A nanobody against the molybdopterin synthase sulfur carrier subunit

The target is the molybdopterin synthase sulfur carrier subunit from an Alphaproteobacteria bacterium.

Target sequence: MSGSITLTVNLFGAFRGHENGKPLTLSLPHGATLVQARSALKAALNDHPLIDDSALADETQILPEDAVFERDTQLAILPPVCGG

Starting nanobody, numbered sequentially along the chain: QVQLVESGGGLVQAGGSLRLSCAVSGRTDGLSTVGWFRQAPGKEREFVATIHWARGVTLYADSVKGRFTISRDTAKNMVFLQMNSLKIEDTALYYCAVEIIYVRGGTFKIIDEFYWGQGTQVTVSS

This is the structural model for those sequences.
């Protein structure tokens, strides 16, 4: 496998309970998909029940379902919210 | 703006129970997590328990697991903390807090705001 990338995931809402809200780092293969990233994040957060209902965002947008990661990226995970 | 009003504090003997209440009012768009925090004199504020408003997922500090239960009534906009088997070290000012999360329009920005009540005193005597 050629190379890996680091995703740094900032935790919001219910996810802040993990390690006092410290950002998570995930090591994934270059070219990892959003599905792969969510799966790795779910494993890192002990199958937190809100992961599948939560949005992943980068610095500019909530990521589309077909997003692919080609380089080290800063992300946020946003739990579902009221009124939304 | 969100307003929080705590109640239910008081003096109780060790081993006893208290139930704290928090009324949440005002604008609740973006309401994510509601919780209880506490601060004893001379100590840092510490996390006690949280509940995710929409889904009811809970989290507890290790020091209170098995003794405290957080719950909510979404119809009445109320959050509760049932405190059983109280210990002297549970003595503190207990705060209700909410987290509001939203995305600011125009340019993409995630906004994460916390609102706090004034607190209710819990005193556990031997």
């Amino acid at each position: 496998m050629s190379g890996s990338i680091t995703l740094t995931v900032n935790l919001f809402g219910a996810f802040r309970g993990h390690e006092n809200g410290k950002p998570l780092t995930l090591s994934l293969p270059h070219g990892a998909t959003l599905v792969q990233a969510r799966s790795a994040l779910k494993a890192a957060l002990n199958d937190h029940p809100l992961i599948d209902d939560s949005a992943l965002a980068d610095e500019t947008q909530i990521l589309p379902e077909d997003a692919v990661f080609e380089r080290d990226t800063q992300l946020a995970i946003l739990p579902p919210v009221c009124g939304g | 703006q969100v307003q929080l009003v705590e109640s239910g504090g008081g003096l109780v003997q060790a081993g006893g129970s208290l139930r704290l209440s928090c009324a949440v009012s005002g604008r609740t768009d973006g309401l994510s997590t509601v919780g209880w925090f506490r601060q004893a004199p001379g100590k840092e504020r510490e996390f006690v328990a949280t509940i995710h408003w929409a889904r009811g997922v809970t989290l507890y500090a290790d020091s209170v697991k098995g003794r405290f239960t957080i719950s909510r009534d979404t119809a009445k906009n109320m959050v509760f903390l049932q405190m059983n088997s109280l210990k002297i070290e549970d003595t503190a000012l207990y705060y209700c807090a909410v987290e509001i999360i939203y995305v600011r329009g125009g340019t993409f920005k995630i906004i994460d705001e916390f609102y706090w009540g004034q607190g209710t005193q819990v005193t556990v005597s031997s």

Everything below, structures and effects on binding alike, is computed by a model rather than measured in an assay.

The first design carries I110M, in CDR3. In the template, which is still the starting nanobody, Ile110 packs against the target's Phe12 and Leu78, a greasy patch. The mutation is predicted to diminish binding greatly. The model does not place the methionine reliably, so its new contacts cannot be described. Methionine is also hydrophobic, but it is longer and more flexible than isoleucine, and may fit this patch less well.

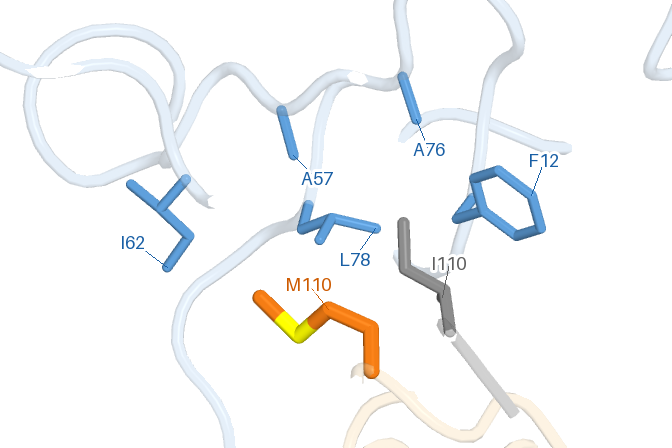
I110M, with the old side chain in gray, the new one in orange and target residues including Phe12, Ala57 and Leu78 in blue. In every panel, a dashed line is a polar contact in that particular model; the description keeps to bonds found in a majority of the models.

The next design tests T33D in CDR1. Thr33 uses its side chain to hydrogen-bond to the backbone of the target's Ala14. Computed binding goes up, and Asp33 joins the template. The aspartate keeps that hydrogen bond and also packs against Ala14. Elsewhere, the binder's Leu31 and Trp53 now pack against the target's Cys82, while Phe114 no longer packs against Arg16. A likely reason is that aspartate is still small and polar enough for the hydrogen bond, while its charge may strengthen it.

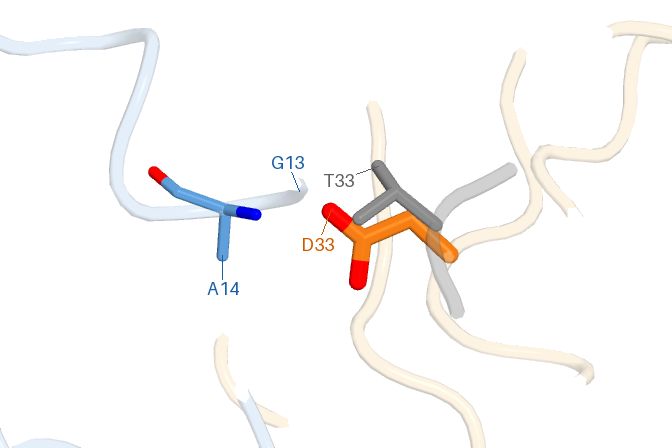
T33D beside the target's Gly13 and Ala14.

F108L changes a CDR3 residue with broad contacts: Phe108 lies against Ala57, Glu59, Thr60, Gln61 and Ile62 of the target. With leucine there, binding is predicted to fall sharply, and the template stands. Leu108 still packs against Glu59, Thr60 and Gln61, but contact with Ala57 and Ile62 is gone. Leucine is smaller than phenylalanine and lacks its aromatic ring, so it probably covers less of this surface.

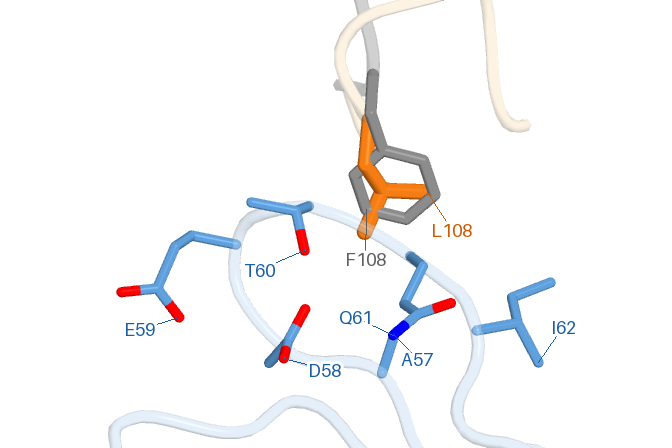
F108L among target residues Ala57, Glu59, Thr60, Gln61 and Ile62.

Also in CDR3, I101V shortens a side chain that packs against the target's Phe12 and Pro79. Computed binding goes down by a large margin, leaving the template as it was. Val101 only grazes Phe12, Leu78 and Val81. The binder's Phe114 regains its packing on Arg16, but Leu31 loses Cys82. Valine is one carbon smaller than isoleucine, which may leave this hydrophobic contact underfilled.

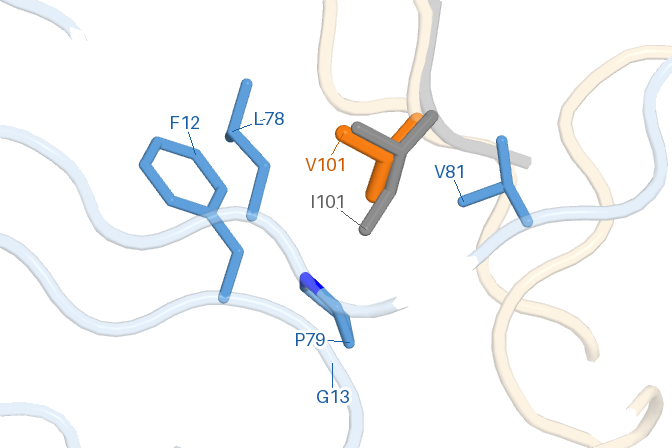
I101V near the target's Phe12, Leu78, Pro79 and Val81.

G30I turns to CDR1, where Gly30 has no side chain and contributes a backbone-to-backbone hydrogen bond with the target's Cys82. The mutation is predicted to diminish binding, so glycine stays. Ile30 has no steady contact with the target, and the neighboring Leu31 loses both its own backbone hydrogen bond and its packing on Cys82. New contacts from Asp33 to Gly13, His52 to Ala14 and Leu59 to Gly17 do not make up for this. The added bulk probably disturbs the backbone pairing.

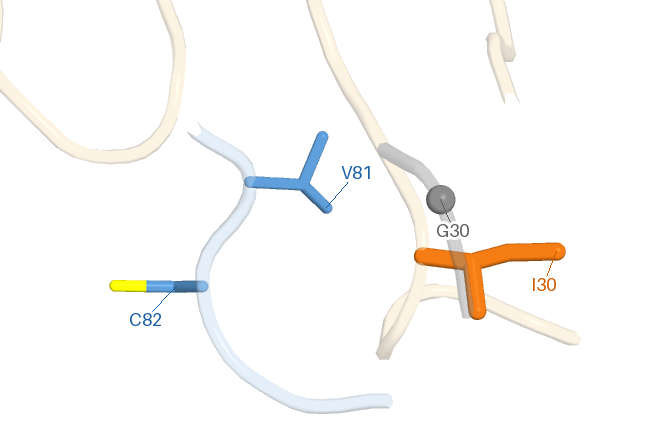
G30I beside the target's Val81 and Cys82.

F108Y keeps an aromatic ring at position 108 and adds a hydroxyl group. The template's Phe108 still spans Ala57, Glu59, Thr60, Gln61 and Ile62. Predicted binding drops heavily, and phenylalanine is retained. Tyr108 packs only against Thr60 and Gln61. The ring is preserved, so the added polar group, or the room it needs, is the likelier problem.

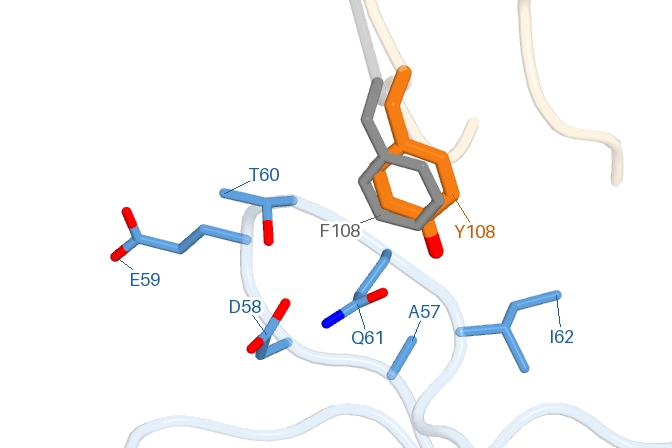
F108Y with the target's Ala57, Thr60, Gln61 and Ile62 among the residues drawn.

A54P alters a CDR2 residue, Ala54, that makes no steady contact with the target. This design is predicted to boost binding, and Pro54 is carried forward alongside Asp33. The proline packs against the target's Val81. Its larger nonpolar surface plausibly suits that hydrophobic neighbor, and its rigidity may also help to hold the loop.

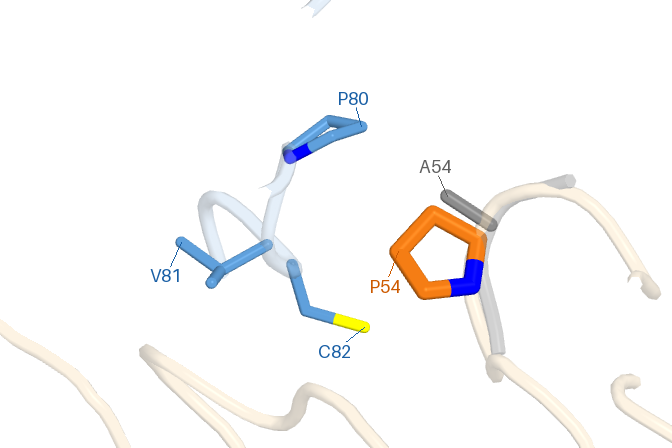
A54P facing the target's Pro80, Val81 and Cys82.

S32R places a long, positively charged side chain in CDR1. In the template, the small Ser32 only grazes the target's Gly13, Pro79 and Val81. Binding is computed to be far weaker, and the serine remains. The arginine has no reliable predicted position, so no new contacts can be assigned to it. Its size and charge are probably a poor match for a spot lined by small and nonpolar residues.

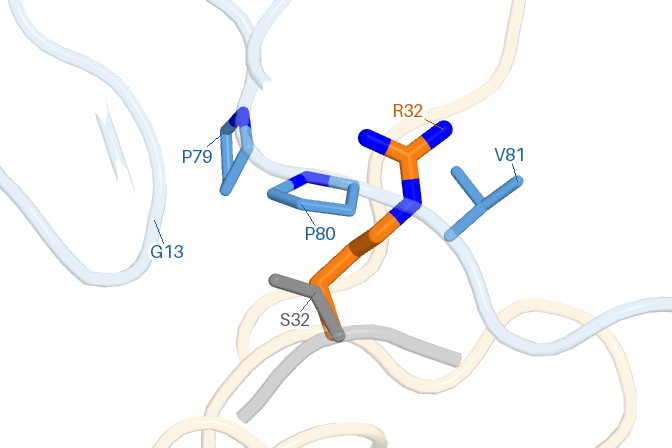
S32R near the target's Gly13, Pro79, Pro80 and Val81.

L31I exchanges one CDR1 hydrophobic residue for another of equal size but different branching. Leu31 has a backbone-to-backbone hydrogen bond with the target's Cys82 and packs its side chain there too. Computed binding hardly moves, and the template keeps leucine. Ile31 retains the backbone bond but not the packing, and Asp33 loses its hydrogen bond to Ala14. The contacts alone would suggest a loss, so they do not explain the near-even result.

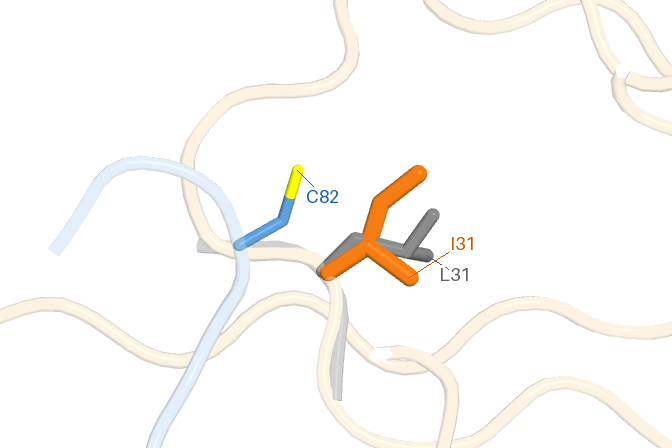
L31I beside the target's Cys82.

I110V returns to the CDR3 residue that packs against the target's Phe12 and Leu78, this time with a smaller side chain. It is predicted to diminish binding greatly, and isoleucine holds its place. Val110 still packs against both residues, so the list of contacts does not account for the drop. A slightly less filled hydrophobic patch is one possibility.

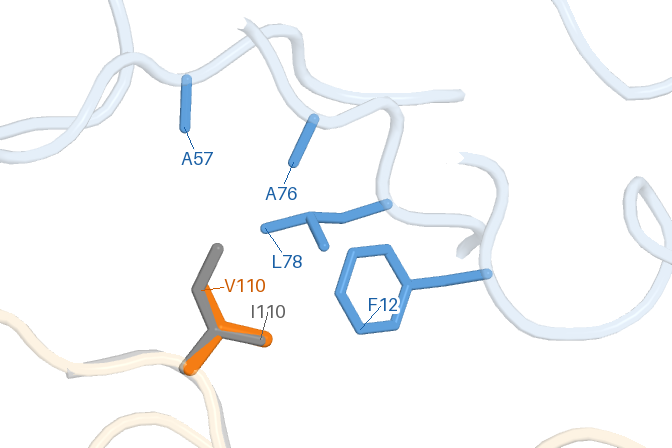
I110V with the target's Phe12, Ala57, Ala76 and Leu78.

G30T tries a modest polar side chain where Gly30 pairs, backbone to backbone, with the target's Cys82. Computed binding goes down, and the template is unchanged. Thr30 merely grazes Val81, and Leu31 again loses its backbone hydrogen bond with Cys82, although Asp33 gains packing on Gly13. As with isoleucine, a side chain at this position seems to cost more than it brings.

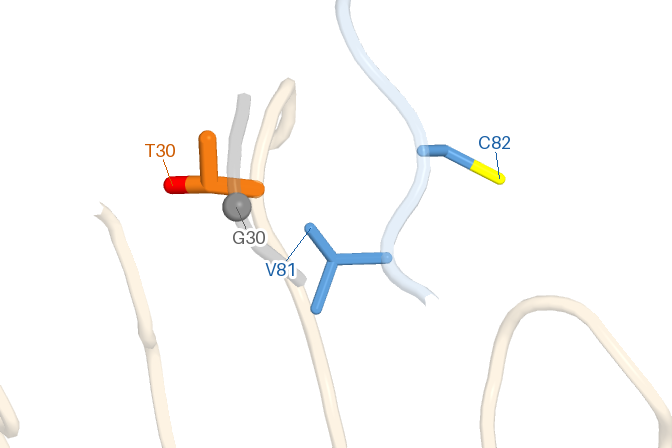
G30T near the target's Val81 and Cys82.

S32N enlarges the CDR1 serine that lightly touches Gly13, Pro79 and Val81, this time without adding charge. A large loss of binding is predicted, so Ser32 stays. Asn32 does pack against the target's Val81, but Asp33 no longer packs against Ala14, and Glu99 loses its hydrogen bond to the backbone of Gly13. Extra size at position 32 may push neighboring contacts out of place.

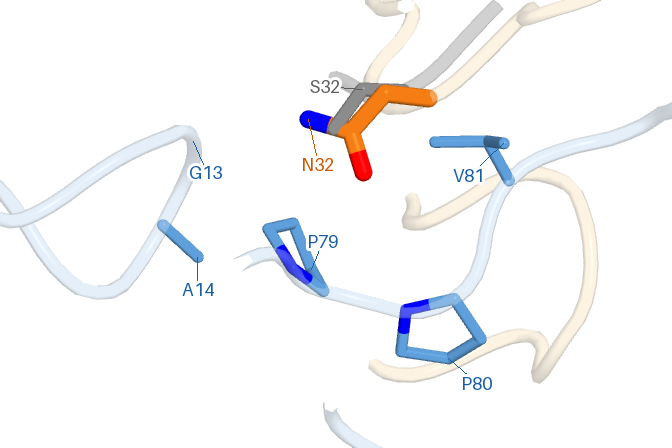
S32N among the target's Gly13, Ala14, Pro79 and Val81.

F108Y is examined again, now on the template that carries Pro54. Phe108 has kept its contacts with Ala57, Glu59, Thr60, Gln61 and Ile62. Once more the mutation is predicted to weaken binding severely, and it is not adopted. Tyr108 reaches only Thr60 and Gln61, and Asp33 also loses its hydrogen bond to Ala14. The change at position 54 does not make the tyrosine hydroxyl any more acceptable, it seems.

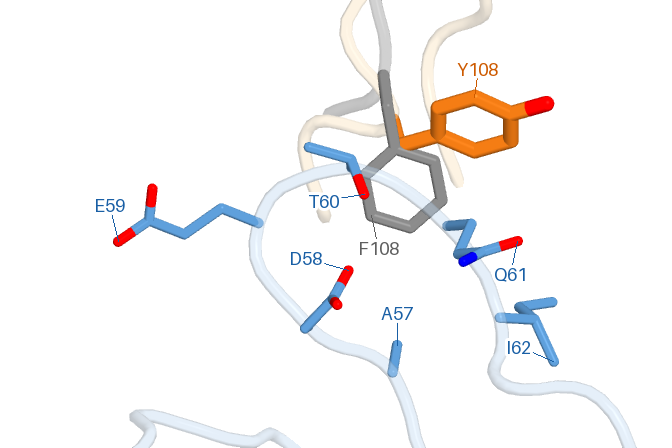
F108Y on the Pro54 template, with the target's Ala57, Glu59, Thr60, Gln61 and Ile62.

H52W puts a large aromatic side chain in CDR2. His52 packs against the target's Leu50 and Pro80, and its side chain hydrogen-bonds to the backbone of Pro80. Predicted binding falls steeply, and histidine is kept. The tryptophan cannot be placed with confidence, leaving its contacts unknown. It is considerably bulkier than histidine, which may be too much for this site.

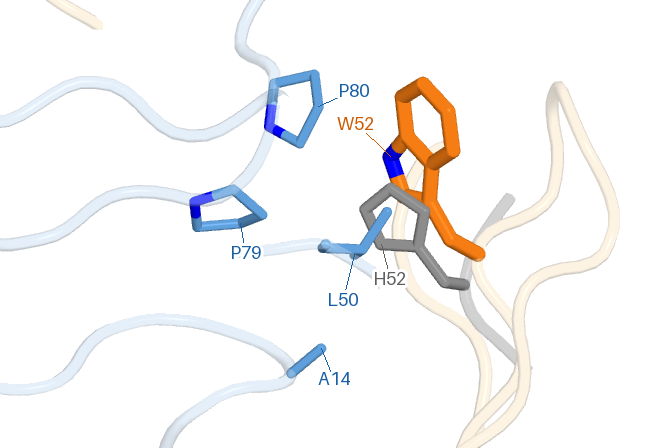
H52W near the target's Ala14, Leu50, Pro79 and Pro80.

I101V is also repeated on the Pro54 template, where Ile101 packs against the target's Phe12 and Pro79. Again computed binding goes down strongly, and isoleucine remains. Val101 makes only slight contact with Phe12, Gly13, Leu78 and Val81. Asp33 gains packing on Gly13, His52 on Ala14 and Leu59 on Gly17, yet the prediction stays poor. The shorter side chain is again the simplest explanation.

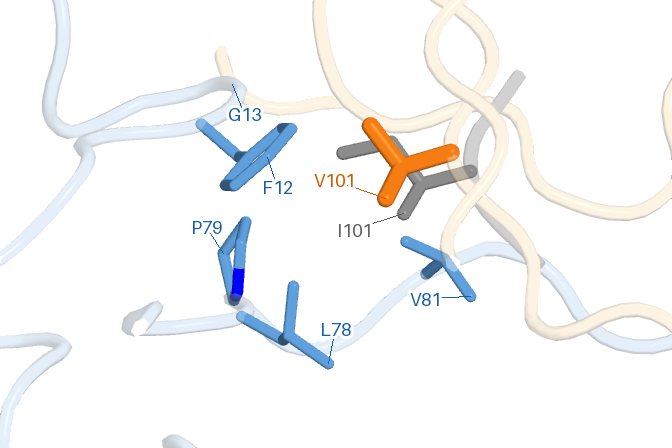
I101V on the Pro54 template, near the target's Phe12, Gly13, Leu78 and Pro79.

G30D tests a negative charge where Gly30 makes its backbone hydrogen bond with the target's Cys82. The design is predicted to bind less well, and glycine persists. Asp30 just brushes Val81 and Cys82, and Leu31 loses its backbone bond with Cys82, while Pro54 gains packing there. Isoleucine, threonine and aspartate differ widely in polarity, so the shared difficulty is probably the presence of a side chain at all.

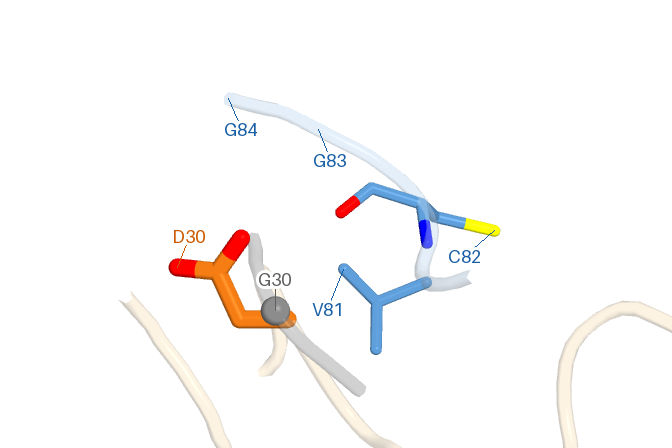
G30D beside the target's Val81, Cys82, Gly83 and Gly84.

D33R reverses the charge at the CDR1 position where Asp33 packs against Ala14 and hydrogen-bonds to its backbone. Binding is predicted to suffer badly, and the aspartate is left in place. No dependable position emerges for the arginine. Its greater length and positive charge are both plausible obstacles, and this design cannot separate them.

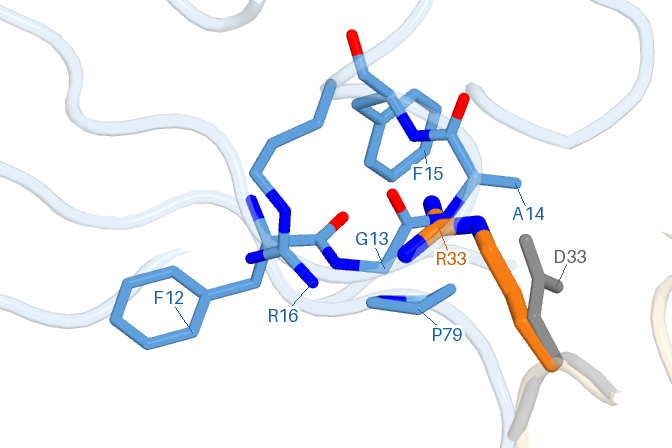
D33R laid onto the earlier design's pose, near the target's Gly13, Ala14 and Arg16.

F108R replaces the aromatic CDR3 side chain, in contact with Ala57, Glu59, Thr60, Gln61 and Ile62, with a long, charged one. The computed effect is a large loss, so Phe108 stays. Arg108 packs against Thr60 and hydrogen-bonds to its backbone, but the other contacts vanish. Asp33 and Glu99 also lose their hydrogen bonds to Ala14 and Gly13. One new polar contact apparently cannot replace the broad nonpolar one.

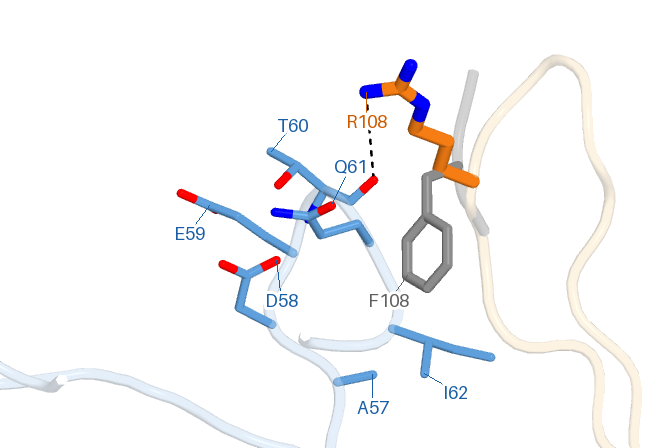
F108R among the target's Ala57, Glu59, Thr60, Gln61 and Ile62.

T107P changes the CDR3 residue just before Phe108. Thr107 has no steady contact with the target. The mutation is predicted to boost binding, and Pro107 enters the template. The proline does not touch the target either, so direct contacts cannot explain the gain. Proline restricts the backbone, and a steadier CDR3 loop is a reasonable guess.

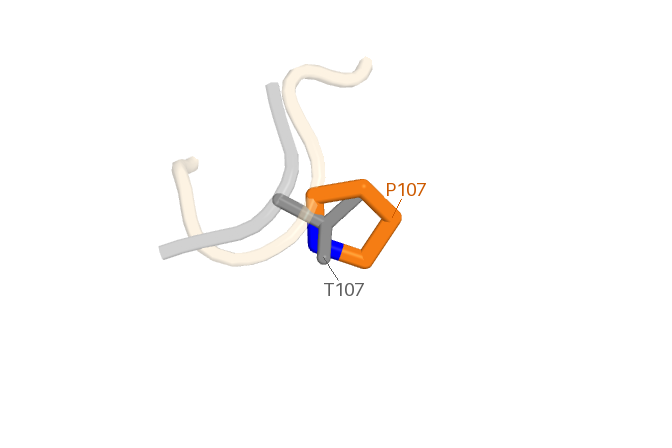
T107P, with no target residue close enough to be drawn.

The best design is therefore T33D/A54P/T107P, predicted to bind far better than the starting nanobody.

Final sequence: QVQLVESGGGLVQAGGSLRLSCAVSGRTDGLSDVGWFRQAPGKEREFVATIHWPRGVTLYADSVKGRFTISRDTAKNMVFLQMNSLKIEDTALYYCAVEIIYVRGGPFKIIDEFYWGQGTQVTVSS

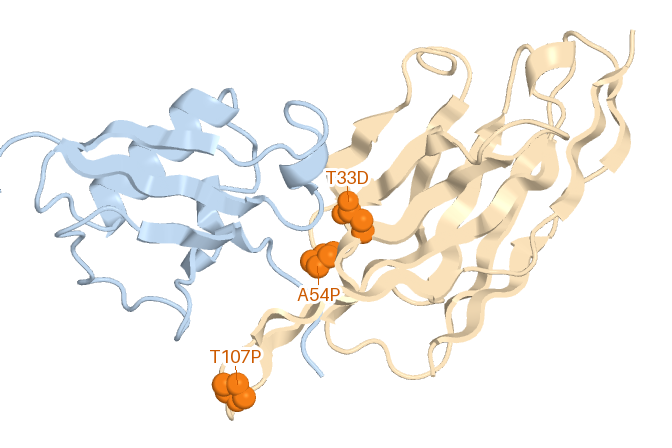
The whole final complex, with the target in pale blue, the binder in pale orange and the three changed side chains as orange spheres.

For this target, the predictions favor a well-fitted hydrophobic core from CDR3. Isoleucine is preferred at 101 and 110, against Phe12, Leu78 and Pro79; valine is poor at both, and methionine is poor at 110. Position 108 calls for phenylalanine across Ala57 and residues 59 to 62, since leucine, tyrosine and arginine all fall well short. In CDR1, glycine at 30 goes with the backbone pairing to Cys82, position 31 accepts leucine or isoleucine, and 32 should stay as small as serine. Aspartate is favored at 33 over threonine and arginine, though its hydrogen bond to Ala14 is not among the final model's steady contacts, so the reason remains uncertain. In CDR2, histidine suits 52 better than tryptophan, and proline helps at 54, beside Val81. Proline at 107 helps without touching the target. Glu99 and Asp112 form salt bridges with the target's Arg16, and Arg55 forms one with Asp53; these look worth keeping, but no mutation tests them. What to avoid is bulk at 30 or 32, and polar or shortened side chains in the hydrophobic core.